Mutating a minibinder against a Psychrobacillus RimJ/RimL acetyltransferase

The starting design is a helical minibinder of 78 residues, and it has no reliably modelled position on its target, a RimJ/RimL family protein N-acetyltransferase from Psychrobacillus. All structures and binding effects described here come from calculation, not from experiment.

Target sequence: MEFTSQRLIFRLYEQGDMDFLYSMLSDSQMMKYIGNGNTRNREESHAFLERIQSHYKKNGEYGLKLLIRKKDGVPVGHAGIIPQQIDGEDELEIGYWIAKEFWGNGYAIEAASALLNRGIEQLGLTRLISLIQPENTRSILIANKNGMHLEKEVILKGKEVSVYTYQKK

Starting binder sequence: MTKEEKFDIMYDLLLENFDQYVDFLQGGGLSDEEKRKFFVKLALKSGKFTEEQIDDLADVFVNNFDEIAKFFLKKALN

In silico complex, binder last:
């Protein structure tokens, strides 16, 4: 069964989705708060798709999924539980990105909340993080609404990044 | 109304539409027209304001977009 939220289906990326993935990775607004903020050309985007799919091979619950709107089948972004390494420790990050034309519909927080609930309540995970640049007001508000707490600051790829954490008791 | 009073009115409206507003806060690539359309849509949906009030509040929202986001963040986290 496909994982879903109220309005969205989380579907595995396939090679046929390359144009959509490229449209996200080549948009400077979409990339502003991700890593060093650099966009990706088509070859780099293909390598990114291979990385996403390598996460699926580890665990089908991991890696960025394409977000498909239920009502019309239109891709609106991507989100997922993403393996990361922070300060030498393995972590699982909630990542969510909505394409600009769909901003303002509440899809980012819907995706983030669905992933948190999936990981904690359904997959038995005890810890999930969000990696948020301090200037990213949207992501701070989403983390706070989901009950995540600022744990520490780290430097990732030359950028100061806040680590927000949800820890199940 | 003072600027602070207008910010408080806008806070209540934006909080009622938290998911939409947070989703809209992507920063630097938004035009003044995009910002205005977003605010006007929410204000009209609320049914609480006259057209003149909406125009005035929309001007404040557009002209102070980043300051309002910081105000919202500070107030919402307290």
């Amino acid at each position: 069964m496909e994982f879903t939220s109220q309005r969205l289906i989380f579907r595995l990326y396939e090679q046929g989705d390359m144009d959509f993935l490229y449209s996200m990775l080549s948009d400077s607004q979409m990339m502003k708060y991700i890593g060093n903020g650099n966009t990706r050309n088509r070859e780099e985007s293909h390598a990114f798709l291979e990385r996403i799919q390598s996460h699926y091979k580890k665990n089908g619950e991991y890696g960025l999924k394409l977000l498909i709107r239920k009502k019309d089948g239109v891709p609106v972004g991507h989100a997922g539980i993403i393996p990361q390494q922070i300060d030498g420790e393995d972590e699982l990050e909630i990542g969510y990105w909505i394409a600009k034309e769909f901003w303002g519909n509440g899809y980012a927080i819907e995706a983030a909340s669905a992933l948190l609930n999936r990981g904690i309540e359904q997959l038995g995970l005890t810890r999930l993080i969000s990696l948020i640049q301090p200037e990213n007001t949207r992501s701070i508000l989403i983390a706070n609404k989901n009950g995540m707490h600022l744990e520490k600051e780290v430097i990732l790829k030359g950028k100061e990044v806040s680590v927000y954490t949800y820890q199940k008791k | 109304m003072t600027k602070e009073e207008k910010f408080d009115i806008m806070y209540d409206l934006l909080l009622e539409n938290f998911d939409q507003y947070v989703d809209f806060l992507q920063g630097g690539g938004l035009s003044d027209e995009e910002k205005r359309k977003f605010f006007v849509k929410l204000a009209l949906k609320s049914g609480k304001f006259t057209e003149e009030q909406i125009d005035d509040l929309a001007d404040v929202f557009v002209n102070n977009f980043d300051e309002i986001a910081k105000f919202f963040l500070k107030k919402a986290l307290n």

Each candidate is made from the template, the best design so far, and compared with it. Mutations are always in the binder, and target residues are labelled as such.

1. What does F24Q+Q26F do, at the end of helix 2 and in the following loop? Prediction: The calculation disfavors it. The pair moves an aromatic ring from the helix to the loop, but neither this candidate nor the starting design settles on the target, so contacts cannot explain the difference. The starting design stays as the template.

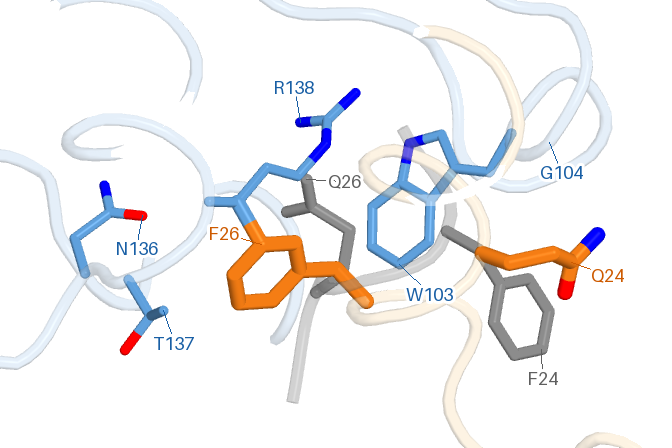
F24Q+Q26F near target W103, G104 and R138, with old side chains in gray, new ones in orange and target residues in blue. Each close-up shows one of several predicted models, with close polar atoms joined by dashes; some don't hold up in repeat predictions, and the text doesn't count them.

2. What about Q26P in that loop? Prediction: The modelled interaction gets much stronger. The binder now takes a well-defined position, with P26 resting against target W103 and R138. Proline restricts the backbone and offers a compact nonpolar ring, so it may both shape the helix exit and suit the flat face of tryptophan. This candidate becomes the template.

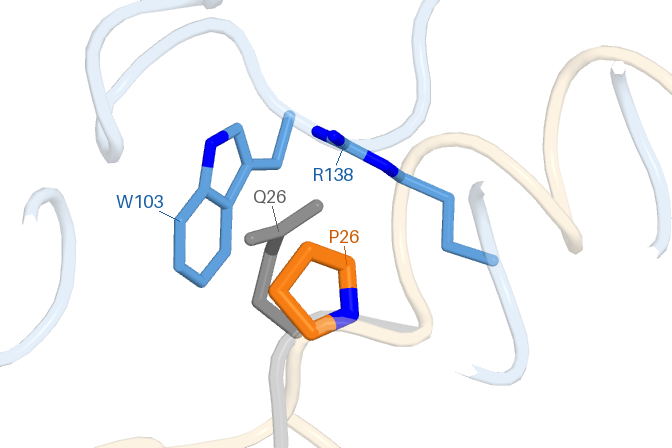
Q26P with target W103 and R138.

3. How does F72D in helix 4 fare? Prediction: The effect is strongly negative. F72 lies against target L141, and with aspartate there the binder loses its defined placement. A short, charged side chain is probably a poor replacement for a ring that covers a leucine. The template keeps F72.

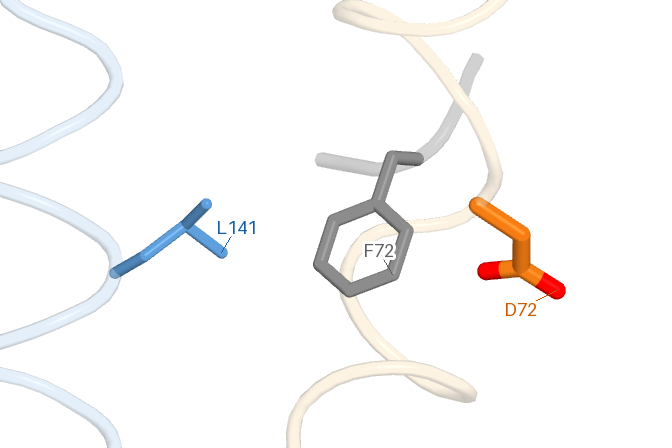
F72D with target L141.

4. What follows from D19Y+L73R, in helices 2 and 4? Prediction: The modelled interaction is essentially unchanged. Y19 still touches target I109 but lacks the salt bridge from D19 to target K145. R73 gives up leucine's contacts with target I140 and L141, stays against target T137, and hydrogen-bonds to it and to the backbone of target P134. Binder F38 and L77 also pick up contacts with target G104 and L141, respectively. Gains and losses may cancel, and neither mutation is kept.

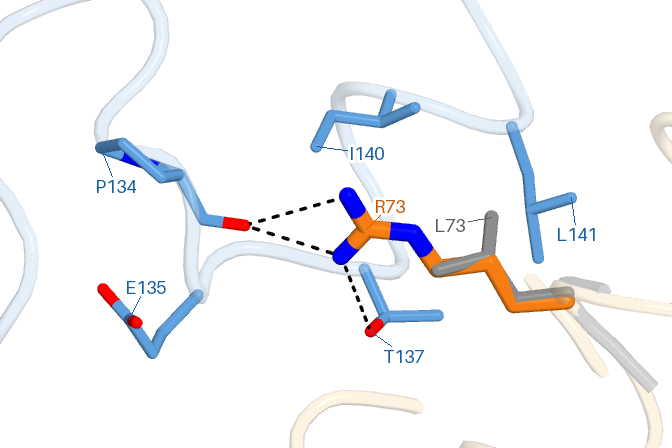
L73R with target P134, T137, I140 and L141.

5. What happens with G28P, in the loop after helix 2? Prediction: The modelled interaction gets weaker. G28 only grazes target Q29, K100 and W103, and P28 grazes just the first two, although binder F24 gains contact with target W103. These small shifts explain little, but proline may restrict a backbone that needs some freedom here. The template is unchanged.

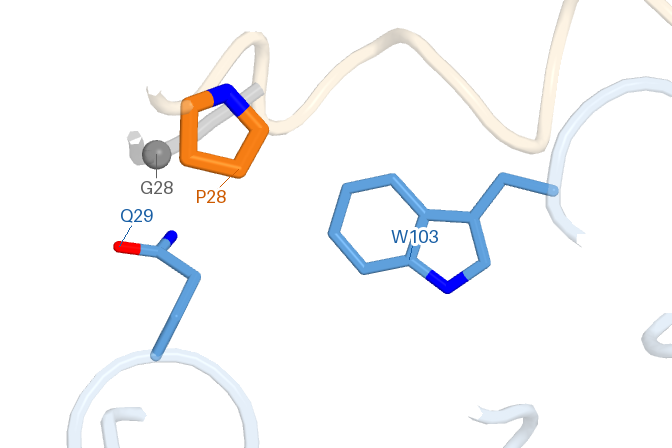
G28P with target Q29 and W103.

6. What is the effect of Q20H+P26K, in helix 2 and the loop? Prediction: The calculation strongly disfavors the pair. In the template, Q20 meets target G104 and P26 meets target W103 and R138, whereas the candidate finds no dependable placement. Removing proline and putting a positive charge near the target arginine is a plausible cause, but histidine's share cannot be separated. Both mutations are dropped.

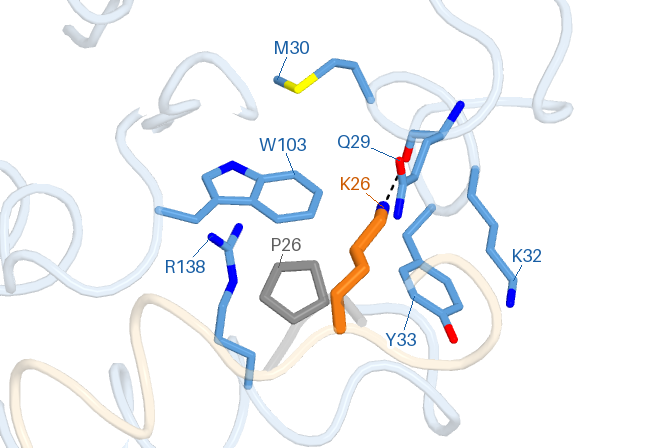
P26K with nearby target residues, including K32, W103 and R138.

7. Where does F18E in helix 2 lead? Prediction: Its effect is negative. F18 lies across target I109, L141 and K145, while E18 makes only a salt bridge to that lysine. Binder F24, F38 and L77 gain contacts, but F72 leaves target L141, and D23 loses its contact with target G106 and its hydrogen bond to the target A108 backbone. An ion pair apparently cannot replace the ring's nonpolar coverage, and F18 stays.

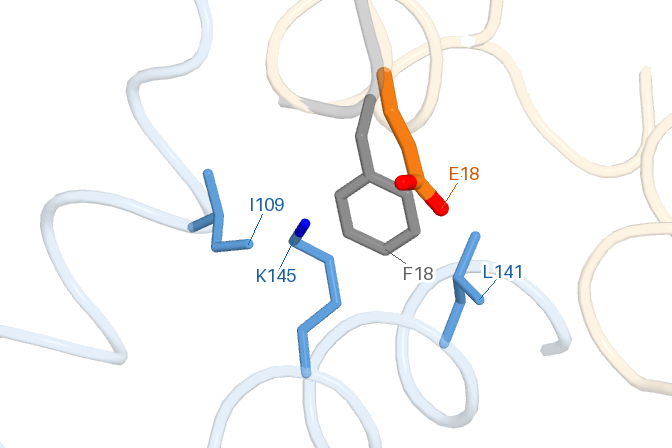
F18E with target I109, L141 and K145.

8. And F18V+L25I, both in helix 2? Prediction: The modelled interaction becomes much weaker. The template has F18 on its nonpolar patch and L25 against target R138, but the candidate has no settled position. Valine has less reach than phenylalanine, and both new residues branch close to the backbone, which helices tolerate less well. Either mutation could be responsible, and neither is kept.

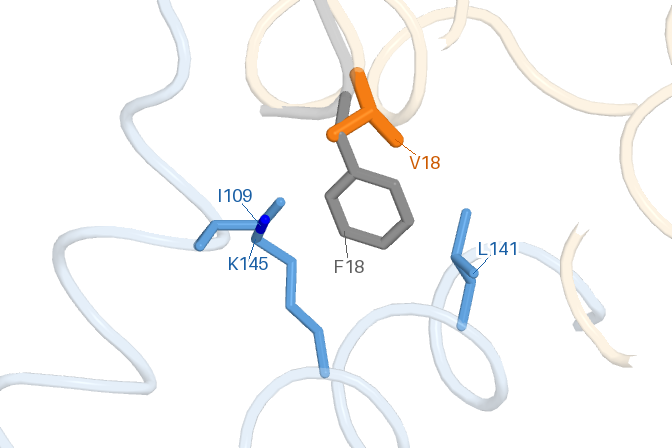
F18V with target I109, L141 and K145.

9. What comes of Q20E+L73A, in helices 2 and 4? Prediction: The calculation favors this candidate. E20 keeps glutamine's contact with target G104 and adds target N105. A73 retains target L141 while letting go of target T137 and I140, and binder L77 now reaches target L141 too. The smaller residue may let helix 4 sit differently, but neither mutation is tested alone. Both enter the template.

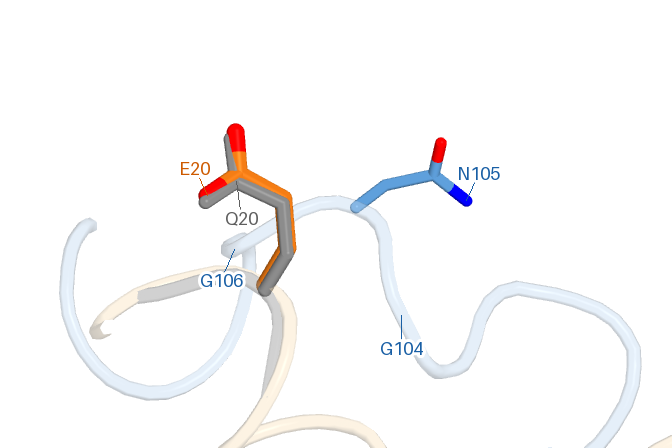
Q20E with target G104, N105 and G106.

10. How about E20P+L30Q, in helix 2 and the following loop? Prediction: The effect is negative and large. E20 touches target G104 and N105, and L30 leans on target W103, but after the change the binder cannot be placed with confidence. Proline may disrupt the helix, and glutamine removes a nonpolar partner for the tryptophan. The two effects cannot be told apart, and the template stands.

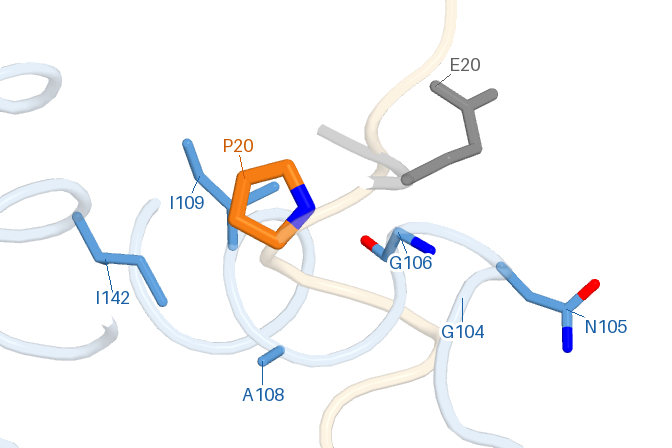
E20P laid onto the template's pose, with target residues including G104, N105 and G106.

11. What does L77F do near the end of helix 4? Prediction: It weakens the modelled interaction. L77 touches target I140, L141 and N144, whereas F77 misses the isoleucine. The flat, rigid ring seems to fit this surface less well than branched leucine, which is retained.

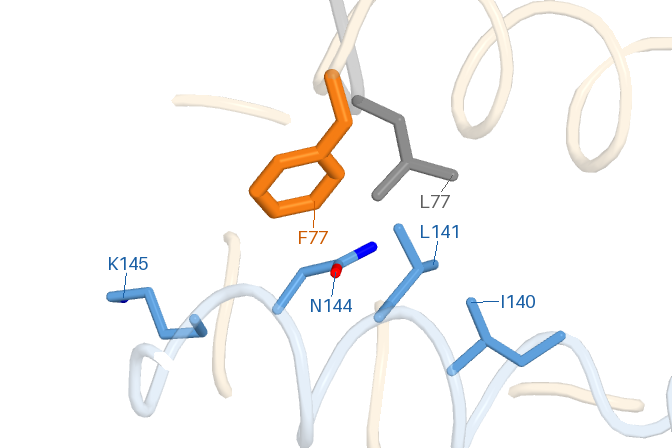
L77F with target I140, L141 and N144.

12. What about F24L in helix 2? Prediction: The effect is about neutral. Leucine lies against target W103 and G104 just as phenylalanine does, suggesting that a sizeable nonpolar side chain is enough and need not be aromatic. With no clear gain, the template keeps F24.

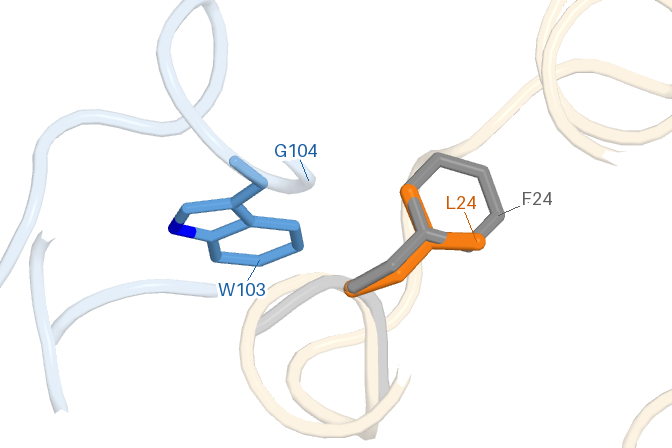
F24L with target W103 and G104.

13. How does A76Y in helix 4 turn out? Prediction: The modelled interaction gets stronger. Alanine hardly reaches target L141, while tyrosine rests on both it and target N144. Binder D23 also gains a hydrogen bond to the target Y107 backbone. The larger side chain probably covers surface that alanine leaves open, and Y76 joins the template.

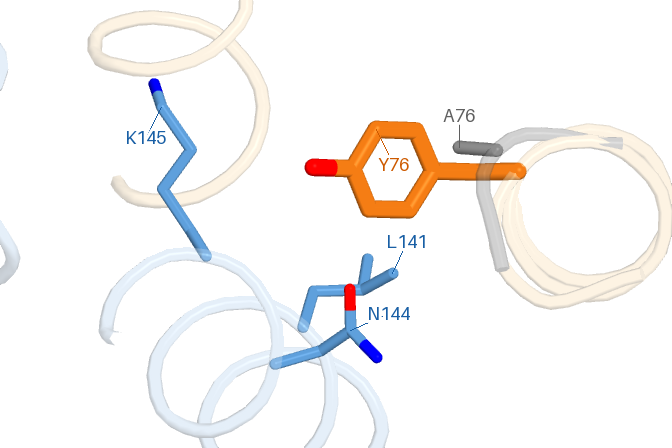
A76Y with target L141, N144 and K145.

14. What happens when P26Q restores the original loop residue? Prediction: The reversal is disfavored by the calculation. Q26 still touches target W103 and R138 and even hydrogen-bonds to the arginine. However, binder D23 loses its bond to the target Y107 backbone, F24 leaves target W103, and F38 leaves target G104. This suggests that proline helps by organizing the surrounding interface, so P26 stays.

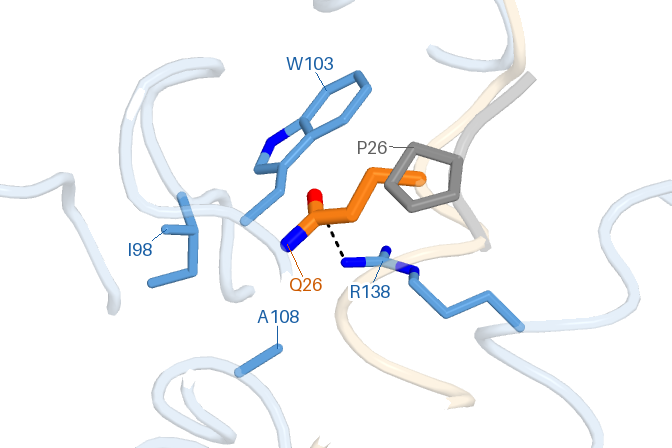
P26Q with target residues including W103 and R138.

15. What is the result of G28E+L44R, in the loop and helix 3? Prediction: The calculation shows no clear preference. Where glycine only brushes target Q29 and W103, E28 lies against target Q29 and K32 and forms a salt bridge with the lysine. Position 44 has no consistent target contact before or after. An exposed salt bridge may be worth little, though L44R could mask a benefit. Neither mutation is adopted.

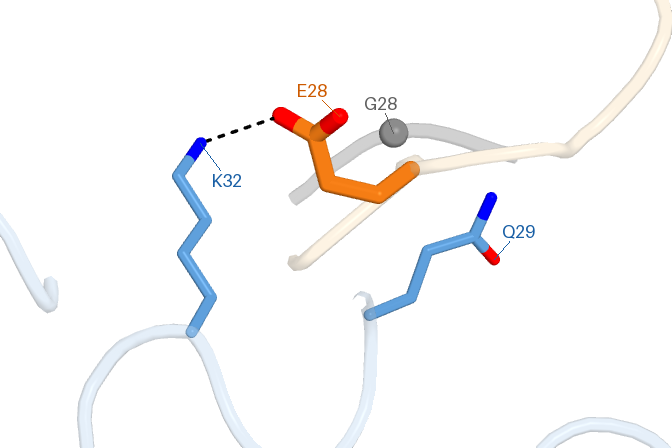
G28E with target Q29 and K32.

The best design overall is candidate 13, which carries Q20E+Q26P+L73A+A76Y. The calculation favors it far above the starting design and models its interface with confidence.

Final binder sequence: MTKEEKFDIMYDLLLENFDEYVDFLPGGGLSDEEKRKFFVKLALKSGKFTEEQIDDLADVFVNNFDEIAKFFAKKYLN

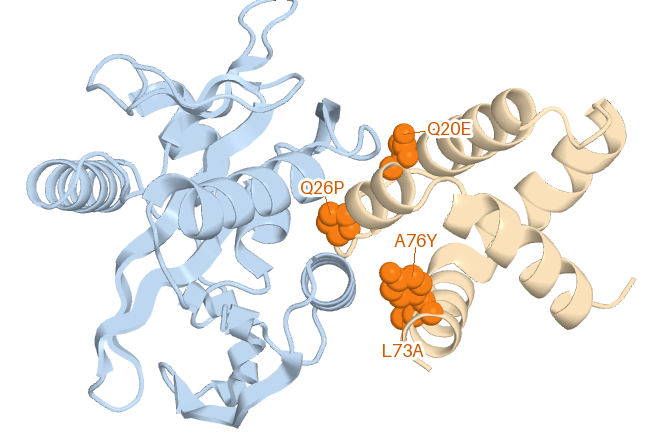
The final complex, with the target in pale blue, the binder in pale orange and the side chains that differ from the start as orange spheres.

What does this target want from a binder? The predictions favor nonpolar coverage around target L141, supplied by binder F18, V22, F72, A73, Y76 and L77. They prefer rings at 18, 72 and 76 and leucine at 77, while a small residue at 73 does well when paired with E20. Beside this patch, binder D19 forms a salt bridge with target K145.

Around target W103 and R138, the predictions favor proline at binder position 26 and accept phenylalanine or leucine at 24, with L25 and L30 adding nonpolar contact. Binder E20 and F38 meet the target loop at G104, and the binder G29 backbone hydrogen-bonds to target K100. Binder D23 hydrogen-bonds to the target backbone from G104 to A108, where a loop enters a helix. That setting should suit a small acidic side chain, although no candidate tests it.

The calculations argue against acidic residues at 18 or 72, phenylalanine at 77, proline at 28 and giving up proline at 26. F18V+L25I and E20P+L30Q are also strongly disfavored, though only as pairs. Throughout, a new salt bridge or hydrogen bond is no guarantee of a predicted gain, especially when it costs nonpolar contact.